# A minibinder for 2-amino-4-hydroxy-6-hydroxymethyldihydropteridine pyrophosphokinase

The target is 2-amino-4-hydroxy-6-hydroxymethyldihydropteridine pyrophosphokinase, a folate biosynthesis enzyme, here from an unclassified member of the Bacteroidota.

Target sequence: MERVCLMLGSNLGDRNYLISKAIVLIEEQVGVNLKTSSIFLTAPWGTNNPLPYLNLALSLSTDKNAEEVLNQILSIEKELGRSRDGSLNAPRTIDIDIIFYGKQILNTAKLTLPHPRMHLRRFVLQPLSEIEPDFMHPVLNLSVAELLNNCNDNLAVSLLEISS

The site lies toward the C-terminus and consists mostly of loops, with short stretches of helix and strand. A 91-residue minibinder meets it with its second and third helices.

Starting binder sequence: NIFEELLKQLEKTYRKAVKKGSAEEVLDAVTKEMQKQTAKMVEELEKGMSEEEAEKFKELVRKIYLFLKKNKDEKKVLEFFEKMKKEYLGQ

A model of the two together, with the target as the first chain:
């Protein structure tokens, strides 16, 4: 089995519900031994939607290969209503990105592993550090905690302290 | 020599990116090249490269990335590349 790290994000609709539903579907369809981070708020980016993004990191163990994991998360996004027209400026209902698939380094038209800019984004690193602080970036050879400590991203990220 | 190719390609990428890019764009470009070079190292490891050499390669990538994060002065970065060539290539 491989350890996989995902980032879940939502900025439209019932964001908490969509994230919660995505977690359930991921556990049903993708893998086992899930760890989930707290939910974090980030300022809206590149959109007219005034709602902050909610982001959550999720890690799990799977016997599926990276392409199979990708296909399952795309199916889950479709089920939960993600737009398929590829608009970068449209508000999103749910977005699920693969950050790491074990130590795999992959660069295909469909999938890049590790996620190519994850190390530059506090909204990825801060939630991920809660659940996988010691996970090693297979290219940079720094842990998630070390990447966060060295991250210069100025985009505000704050903990969403809701009853859970 | 996989260390020579790594240092050559990272310096080349840095020189191109630093002319026109923000600090973030420089790191993005260099990290993409690090990914390509690491993929080549993984292939050599599968063909029998020692684990010790693979760890040394990983250490060099880590050193370069951390130095670029902390240092925006082009002259210092290019001097650092020369230092790494001396240390890892025996020059």
């Amino acid at each position: 089995m491989e350890r996989v790290c995902l980032m879940l994000g939502s900025n439209l609709g019932d964001r908490n519900y969509l994230i919660s539903k995505a977690i359930v579907l991921i556990e049903e369809q993708v893998g086992v031994n899930l760890k989930t981070s707290s939910i974090f708020l980030t300022a809206p980016w590149g959109t007219n939607n005034p709602l902050p993004y909610l982001n959550l990191a999720l890690s799990l163990s799977t016997d599926k290969n990276a392409e199979e994991v990708l296909n399952q998360i795309l199916s889950i996004e479709k089920e939960l209503g993600r737009s398929r027209d590829g608009s970068l400026n449209a508000p999103r209902t749910i977005d699920i990105d693969i950050i790491f698939y074990g130590k795999q380094i992959l660069n295909t038209a469909k999938l890049t592993l590790p996620h190519p800019r994850m190390h530059l984004r506090r909204f990825v690193l801060q939630p991920l550090s809660e659940i996988e602080p010691d996970f090693m970036h297979p290219v940079l050879n720094l842990s998630v905690a070390e990447l966060l400590n060295n991250c210069n991203d100025n985009l505000a990220v704050s903990l969403l302290e809701i009853s859970s | 020599n996989i260390f020579e190719e790594l240092l050559k390609q990272l310096e080349k990428t840095y020189r191109k990116a630093v002319k026109k890019g923000s600090a973030e764009e420089v790191l993005d470009a260099v990290t993409k090249e690090m990914q390509k070079q690491t993929a080549k190292m993984v292939e050599e490891l599968e063909k029998g490269m020692s684990e010790e050499e693979a760890e040394k390669f990983k250490e060099l990538v880590r050193k370069i990335y951390l130095f670029l994060k902390k240092n925006k002065d082009e002259k210092k970065v290019l001097e650092f590349f020369e230092k790494m060539k001396k240390e890892y290539l025996g020059q």

Residues numbered above 100 belong to the target, and all others to the binder. Helix 2 starts out spanning the target from Arg121 to Ile105, while helix 3 lies mainly along the stretch from Leu140 to Asn150.

Structures and outcomes alike are computed, so each verdict reflects how a predicted interface scores, with no experiment behind it. Every round mutates the best design so far, called the baseline, and is compared with it.

## 1. K58L/Y65L

K58L/Y65L scores far below the baseline. In the starting binder, Lys58 rests against the target's Asn141 and hydrogen-bonds to it through its own backbone, while Tyr65 packs against His119, Leu140 and Leu142. With leucine at both positions, the model cannot place the binder reliably. Leucine may be too short to replace the tyrosine ring, but either mutation could be responsible. Neither is kept.

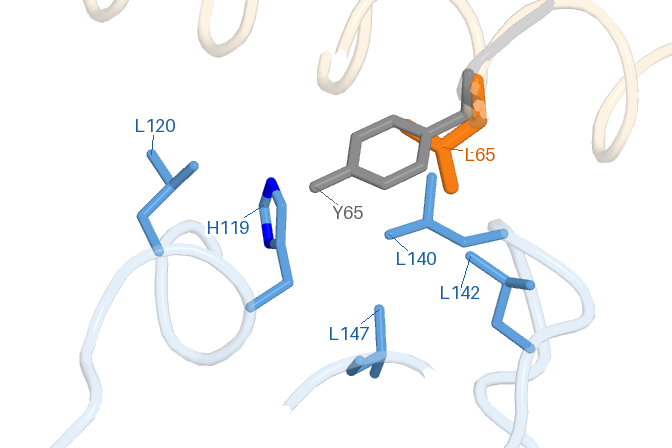
Y65L, laid onto the earlier pose, is shown near the target's His119, Leu140 and Leu142, with the old side chain gray, the new one orange and target residues blue. These views use one predicted model apiece and draw its polar contacts as dashes; a bond that most other predictions lack is treated as absent in the text.

## 2. L66P

L66P is predicted to be very harmful. Proline still touches the target's Leu142, as leucine does, but the binder loses hydrogen bonds elsewhere: from Gln35 to the backbone of Leu106 and Leu113, and from Lys58 to Asn141. Proline lacks the amide hydrogen that a helix needs, so it probably distorts helix 3 and unsettles the wider interface. Leu66 stays.

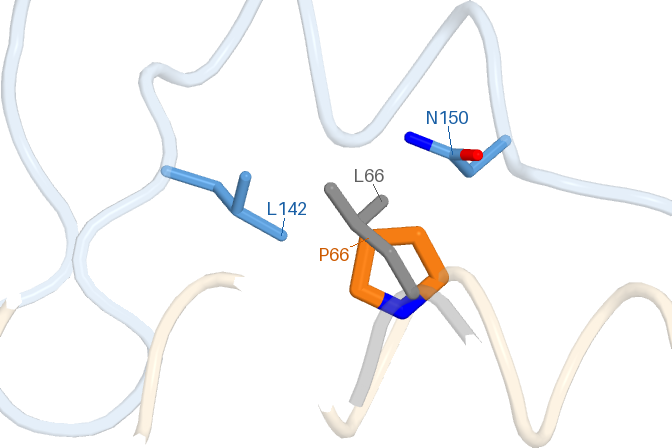
L66P is shown with the target's Leu142 and Asn150.

## 3. R62Q

R62Q falls far below the baseline. The binder's Arg62 hydrogen-bonds to the backbone of Asn141, lies against Leu142 and forms a salt bridge with Glu146. Glutamine can donate hydrogen bonds, but it is shorter and uncharged, and the variant has no dependable binding position. Reach and positive charge may both matter here, and arginine is retained.

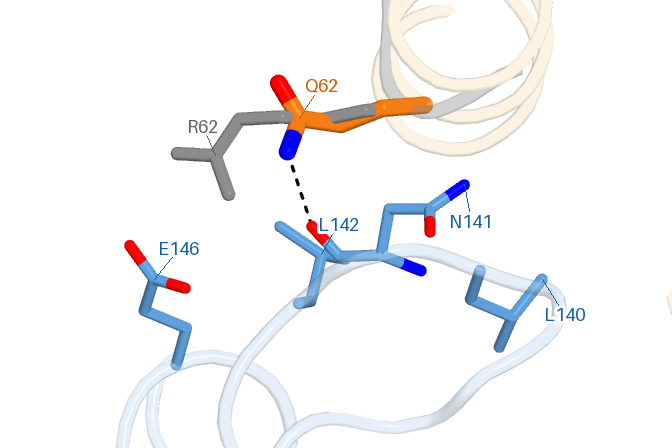
R62Q is shown with the target's Asn141, Leu142 and Glu146.

## 4. L66F

L66F scores much lower than the baseline. The ring keeps leucine's contact with the target's Leu142 and adds one with Asn150, but helix 2 rearranges. Leu27 leaves Leu120, Asp28 no longer packs on Arg117, and Thr31 loses its hydrogen bond to His119. New contacts form instead, from Thr31 to Leu120, Lys32 to Pro116 and Gln35 to the Pro114 backbone. The extra bulk plausibly pushes the binder into a poorer fit, and the mutation is dropped.

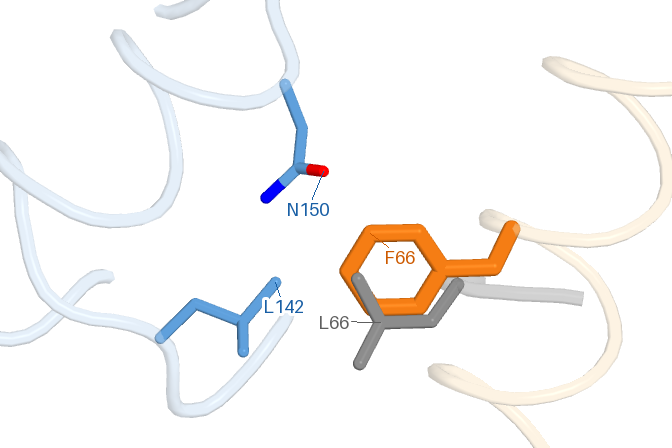
L66F is shown beside the target's Leu142 and Asn150.

## 5. Q35V

For Q35V, the prediction is a large loss. The binder's Gln35 packs against Ile105 and Val139 and hydrogen-bonds to the backbone of Leu106 and Leu113. With valine, the modelled docking becomes uncertain. Its short, branched side chain probably cannot reach the target backbone, and it has no polar group to offer there. The baseline keeps Gln35.

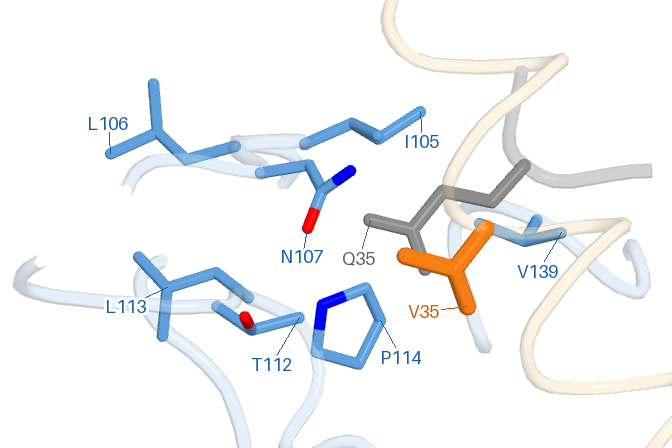
Q35V is shown with the target's Ile105, Leu106, Leu113 and Val139.

## 6. R62I

R62I is predicted to do severe harm. Isoleucine could in principle cover the target's Leu142, but its side chain can replace neither arginine's hydrogen bond to Asn141 nor its salt bridge with Glu146. No trustworthy complex emerges, which suggests that hydrophobic packing is not enough at this position. The mutation is discarded.

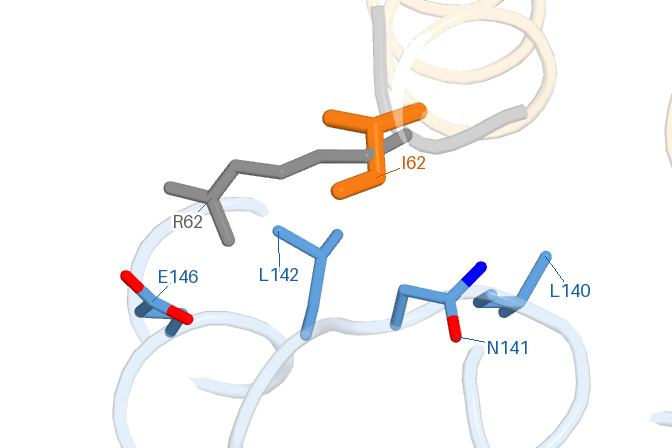
R62I is shown near the target's Asn141, Leu142 and Glu146.

## 7. R62Y

R62Y also scores far below the baseline, with the binder's placement unresolved. Tyrosine offers length and a hydroxyl, but it is rigid and carries no charge to pair with the target's Glu146. Size and hydrogen-bonding ability apparently do not substitute for arginine's flexible, charged arm. Arg62 remains.

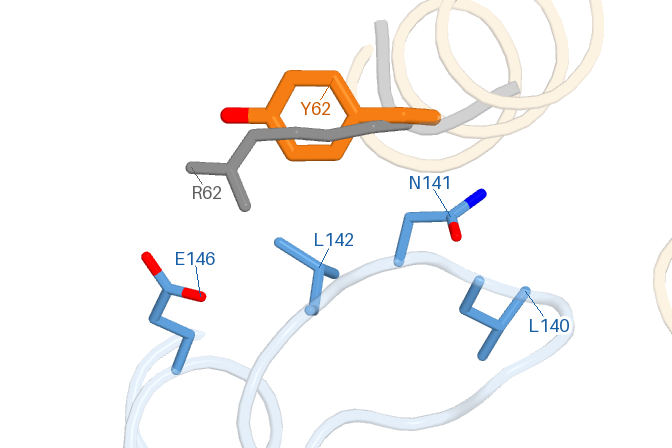
R62Y is shown alongside the target's Leu140, Asn141, Leu142 and Glu146.

## 8. K69M

K69M scores above the baseline. The binder's Lys69 packs against the target's Asn150 and hydrogen-bonds to its backbone, whereas methionine gives up those contacts and rests against Asn152. A flexible, uncharged side chain may settle more easily at this edge, where lysine has no salt bridge, though the contacts alone do not establish why. K69M joins the baseline.

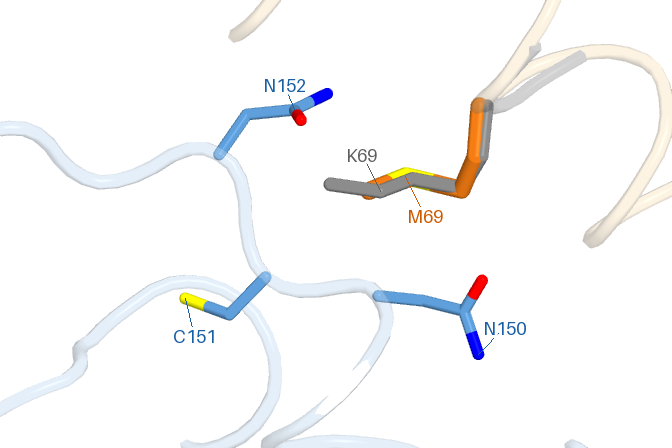
K69M is shown with the target's Asn150, Cys151 and Asn152.

## 9. D28W

D28W is predicted to be harmless, scoring about level with the baseline. There, the binder's Asp28 packs against the target's Arg117 and forms a salt bridge with it. Tryptophan keeps only the packing, but Glu24 takes up a salt bridge with Arg117, and the positive Lys32 is no longer close to that arginine. These changes may offset the lost pairing. With no clear gain, Asp28 stays.

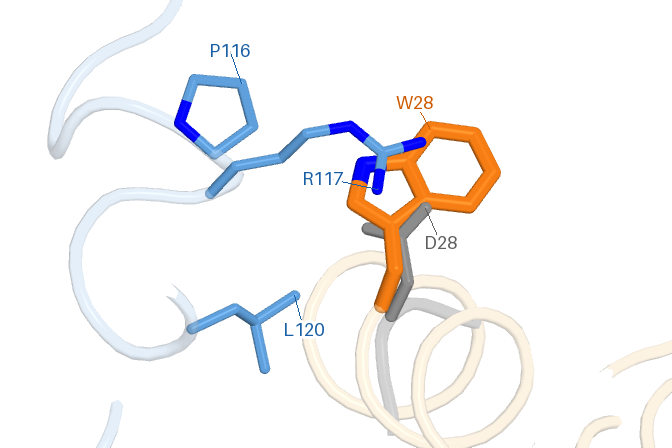
D28W is shown with the target's Pro116, Arg117 and Leu120.

## 10. L27F/R62M

L27F/R62M lands far below the baseline. The binder's Leu27 normally packs against Leu120, and Arg62 engages Asn141, Leu142 and Glu146, but this variant yields no reliable pose. Methionine is long and flexible yet uncharged, so given the earlier results at 62, losing arginine could explain the drop. The effect of Phe27 cannot be separated out, and neither mutation is kept.

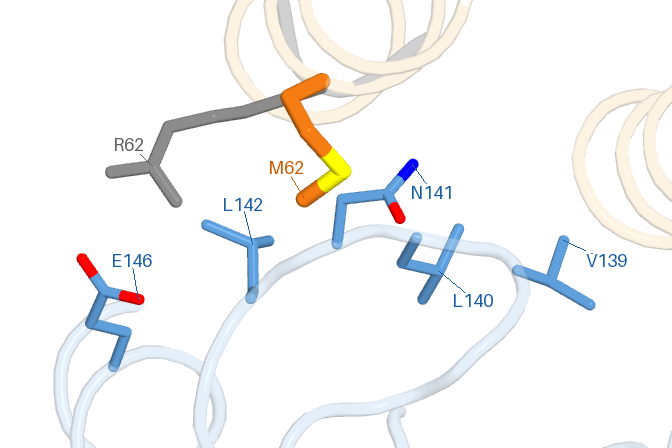
R62M, laid onto the earlier pose, is shown near the target's Asn141, Leu142 and Glu146.

## 11. Q35Y/V42L

Q35Y/V42L is predicted to be helpful. At binder position 35, glutamine's contacts with Ile105, Leu106 and Leu113 give way to a different set. Tyrosine packs against Thr112, Pro114, His137 and Val139, and hydrogen-bonds to His137 and the backbone of Pro114 and His115. The binder's Thr38 also gains packing on Val139, while residue 42 only grazes Ile105 as either valine or leucine.

A ring that fills space between the target's loops and carries a hydroxyl to their backbone is the likelier source of the gain, although no variant isolates it. Both mutations enter the baseline.

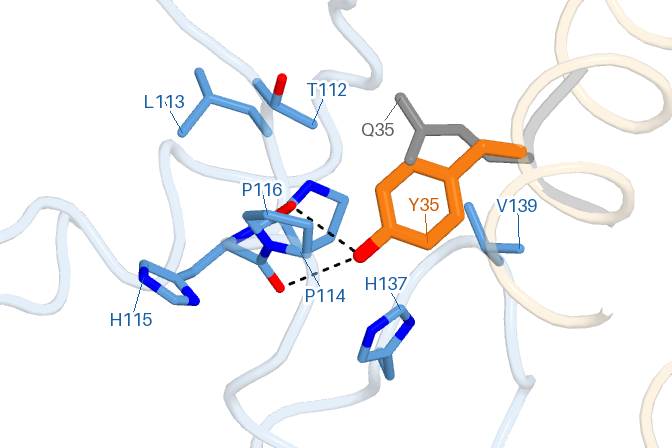
Q35Y is shown among the target's Thr112, Pro114, His115, His137 and Val139.

## 12. E33M

E33M leaves the score essentially unchanged. Although binder position 33 is on helix 2, neither glutamate nor methionine makes a lasting contact with the target. That probably explains why exchanging a charged side chain for a hydrophobic one matters so little. The baseline retains Glu33.

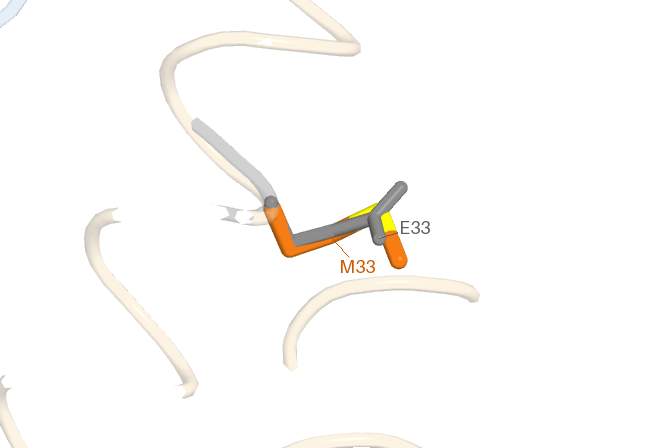
E33M is shown with no target residue close enough to be drawn.

## 13. L27I

With L27I, the design scores above the baseline. Isoleucine packs against the target's Leu120 just as leucine does, and the only other difference is that the binder's Met69 loses contact with Cys151. The branched shape may fit Leu120 better, but the contacts do not explain the gain. L27I is carried forward.

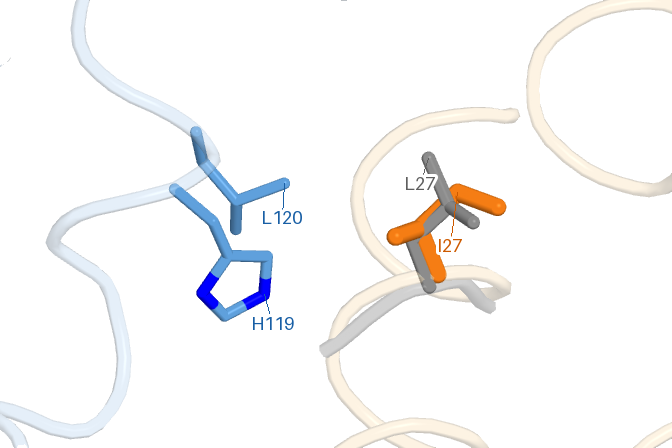
L27I is shown with the target's His119 and Leu120.

## 14. Y65N

Y65N is predicted to be harmful. The binder's Tyr65 covers His119, Leu140, Leu142 and Leu147, whereas asparagine touches only Leu140 and hydrogen-bonds to its backbone. Val61 gains packing on Leu140, but Tyr35 loses its bond to the His115 backbone and Thr38 comes away from Ile105 and Val139. A small polar residue seems a poor replacement for a broad ring on this largely hydrophobic patch. Tyr65 stays.

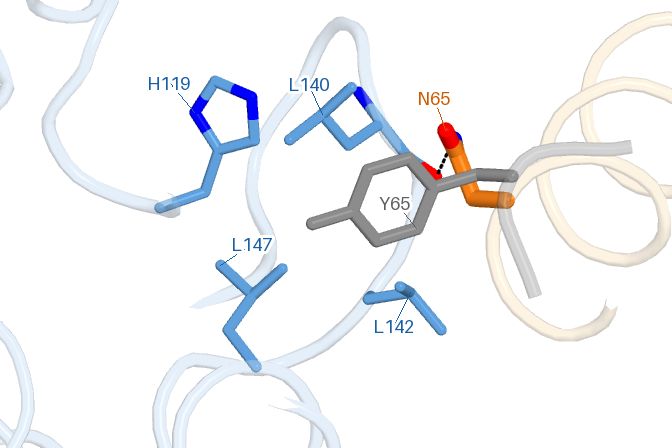
Y65N is shown with the target's His119, Leu140, Leu142 and Leu147.

## 15. Y35M/R62H

Y35M/R62H scores below the baseline. The binder's Met35 still reaches Thr112 and Val139, but lacks tyrosine's packing on Pro114 and His137 and its bonds to the target backbone. His62 preserves the hydrogen bond to the Asn141 backbone and packs against Asn141 and Leu142, but makes no salt bridge with Glu146. Elsewhere, Leu42 settles against Ile105 and Thr38 leaves Val139. Each mutation removes polar interactions, so either or both could account for the loss, and neither is adopted.

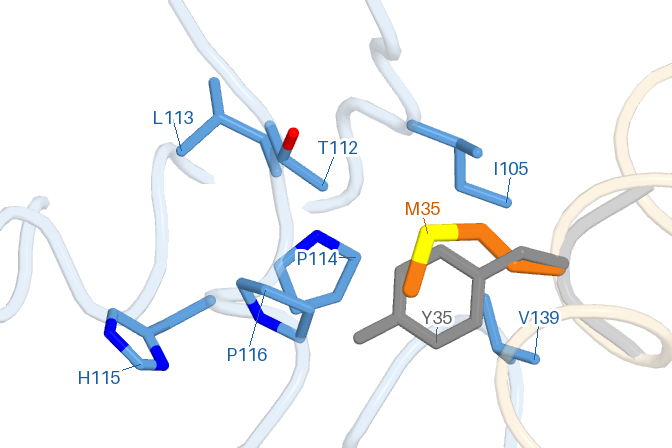
Y35M is shown with the target's Thr112, Pro114, His115 and Val139.

## 16. K58E

K58E drops far below the baseline. Glutamate keeps lysine's packing on the target's Asn141, along with the hydrogen bond made through the binder's backbone. Farther away, Asp28 loses contact with Leu120, and Tyr65 with Leu147. The local contacts do not explain so large a fall. Reversing the charge may be unfavorable on a helix that faces the acidic Glu146, but that is conjecture. Lys58 is retained.

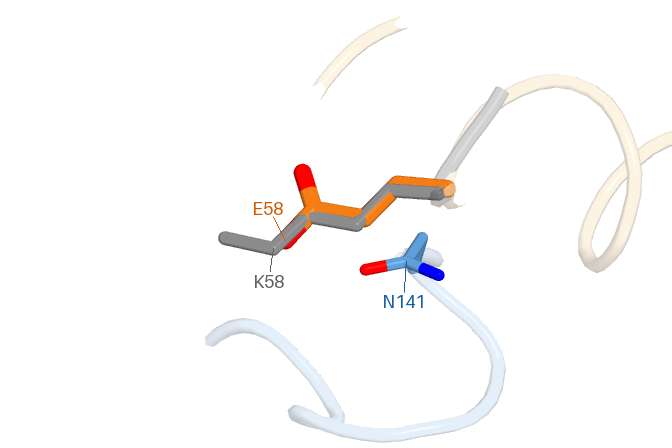
K58E is shown with the target's Asn141.

## The resulting design

The best design is the one from round 13, carrying L27I/Q35Y/V42L/K69M. It scores far above the starting binder, and its interface is predicted with confidence.

Final binder sequence: NIFEELLKQLEKTYRKAVKKGSAEEVIDAVTKEMYKQTAKMLEELEKGMSEEEAEKFKELVRKIYLFLMKNKDEKKVLEFFEKMKKEYLGQ

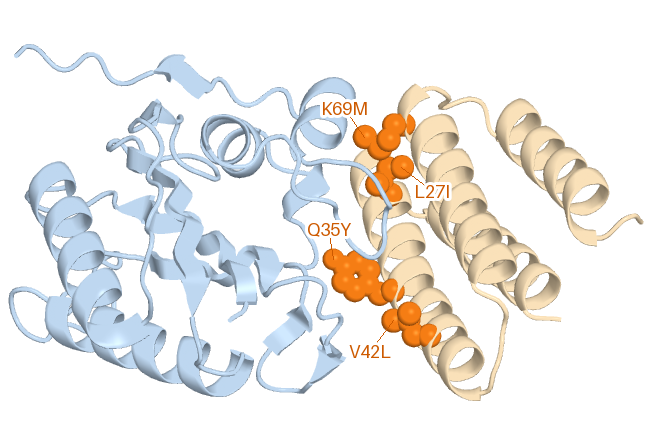
The whole final complex is shown with the target pale blue, the binder pale orange and the side chains that differ from the start as orange spheres.

## What the target wants from a binder

On helix 3, the predictions favor arginine at 62, where it joins the target's Asn141 backbone, Leu142 and Glu146. They favor the broad ring of Tyr65 over His119 and the nearby leucines, a moderate-sized leucine at 66 against Leu142, and lysine at 58 beside Asn141. At 69, methionine reaching Asn152 is preferred to lysine.

On helix 2, they favor a long side chain at 35 that can hydrogen-bond to the target backbone, with tyrosine, tested together with Leu42, doing best. Isoleucine is preferred to leucine at 27, against Leu120. Thr31 on His119, Thr38 on Ile105 and Val139, and Glu24 paired with Arg117 and Arg121 support the modelled interface, although none is mutated here. Position 28 tolerates tryptophan and position 33 methionine, without clear benefit.

The predictions argue against uncharged replacements at 62, valine at 35, asparagine at 65, proline or phenylalanine at 66, and glutamate at 58.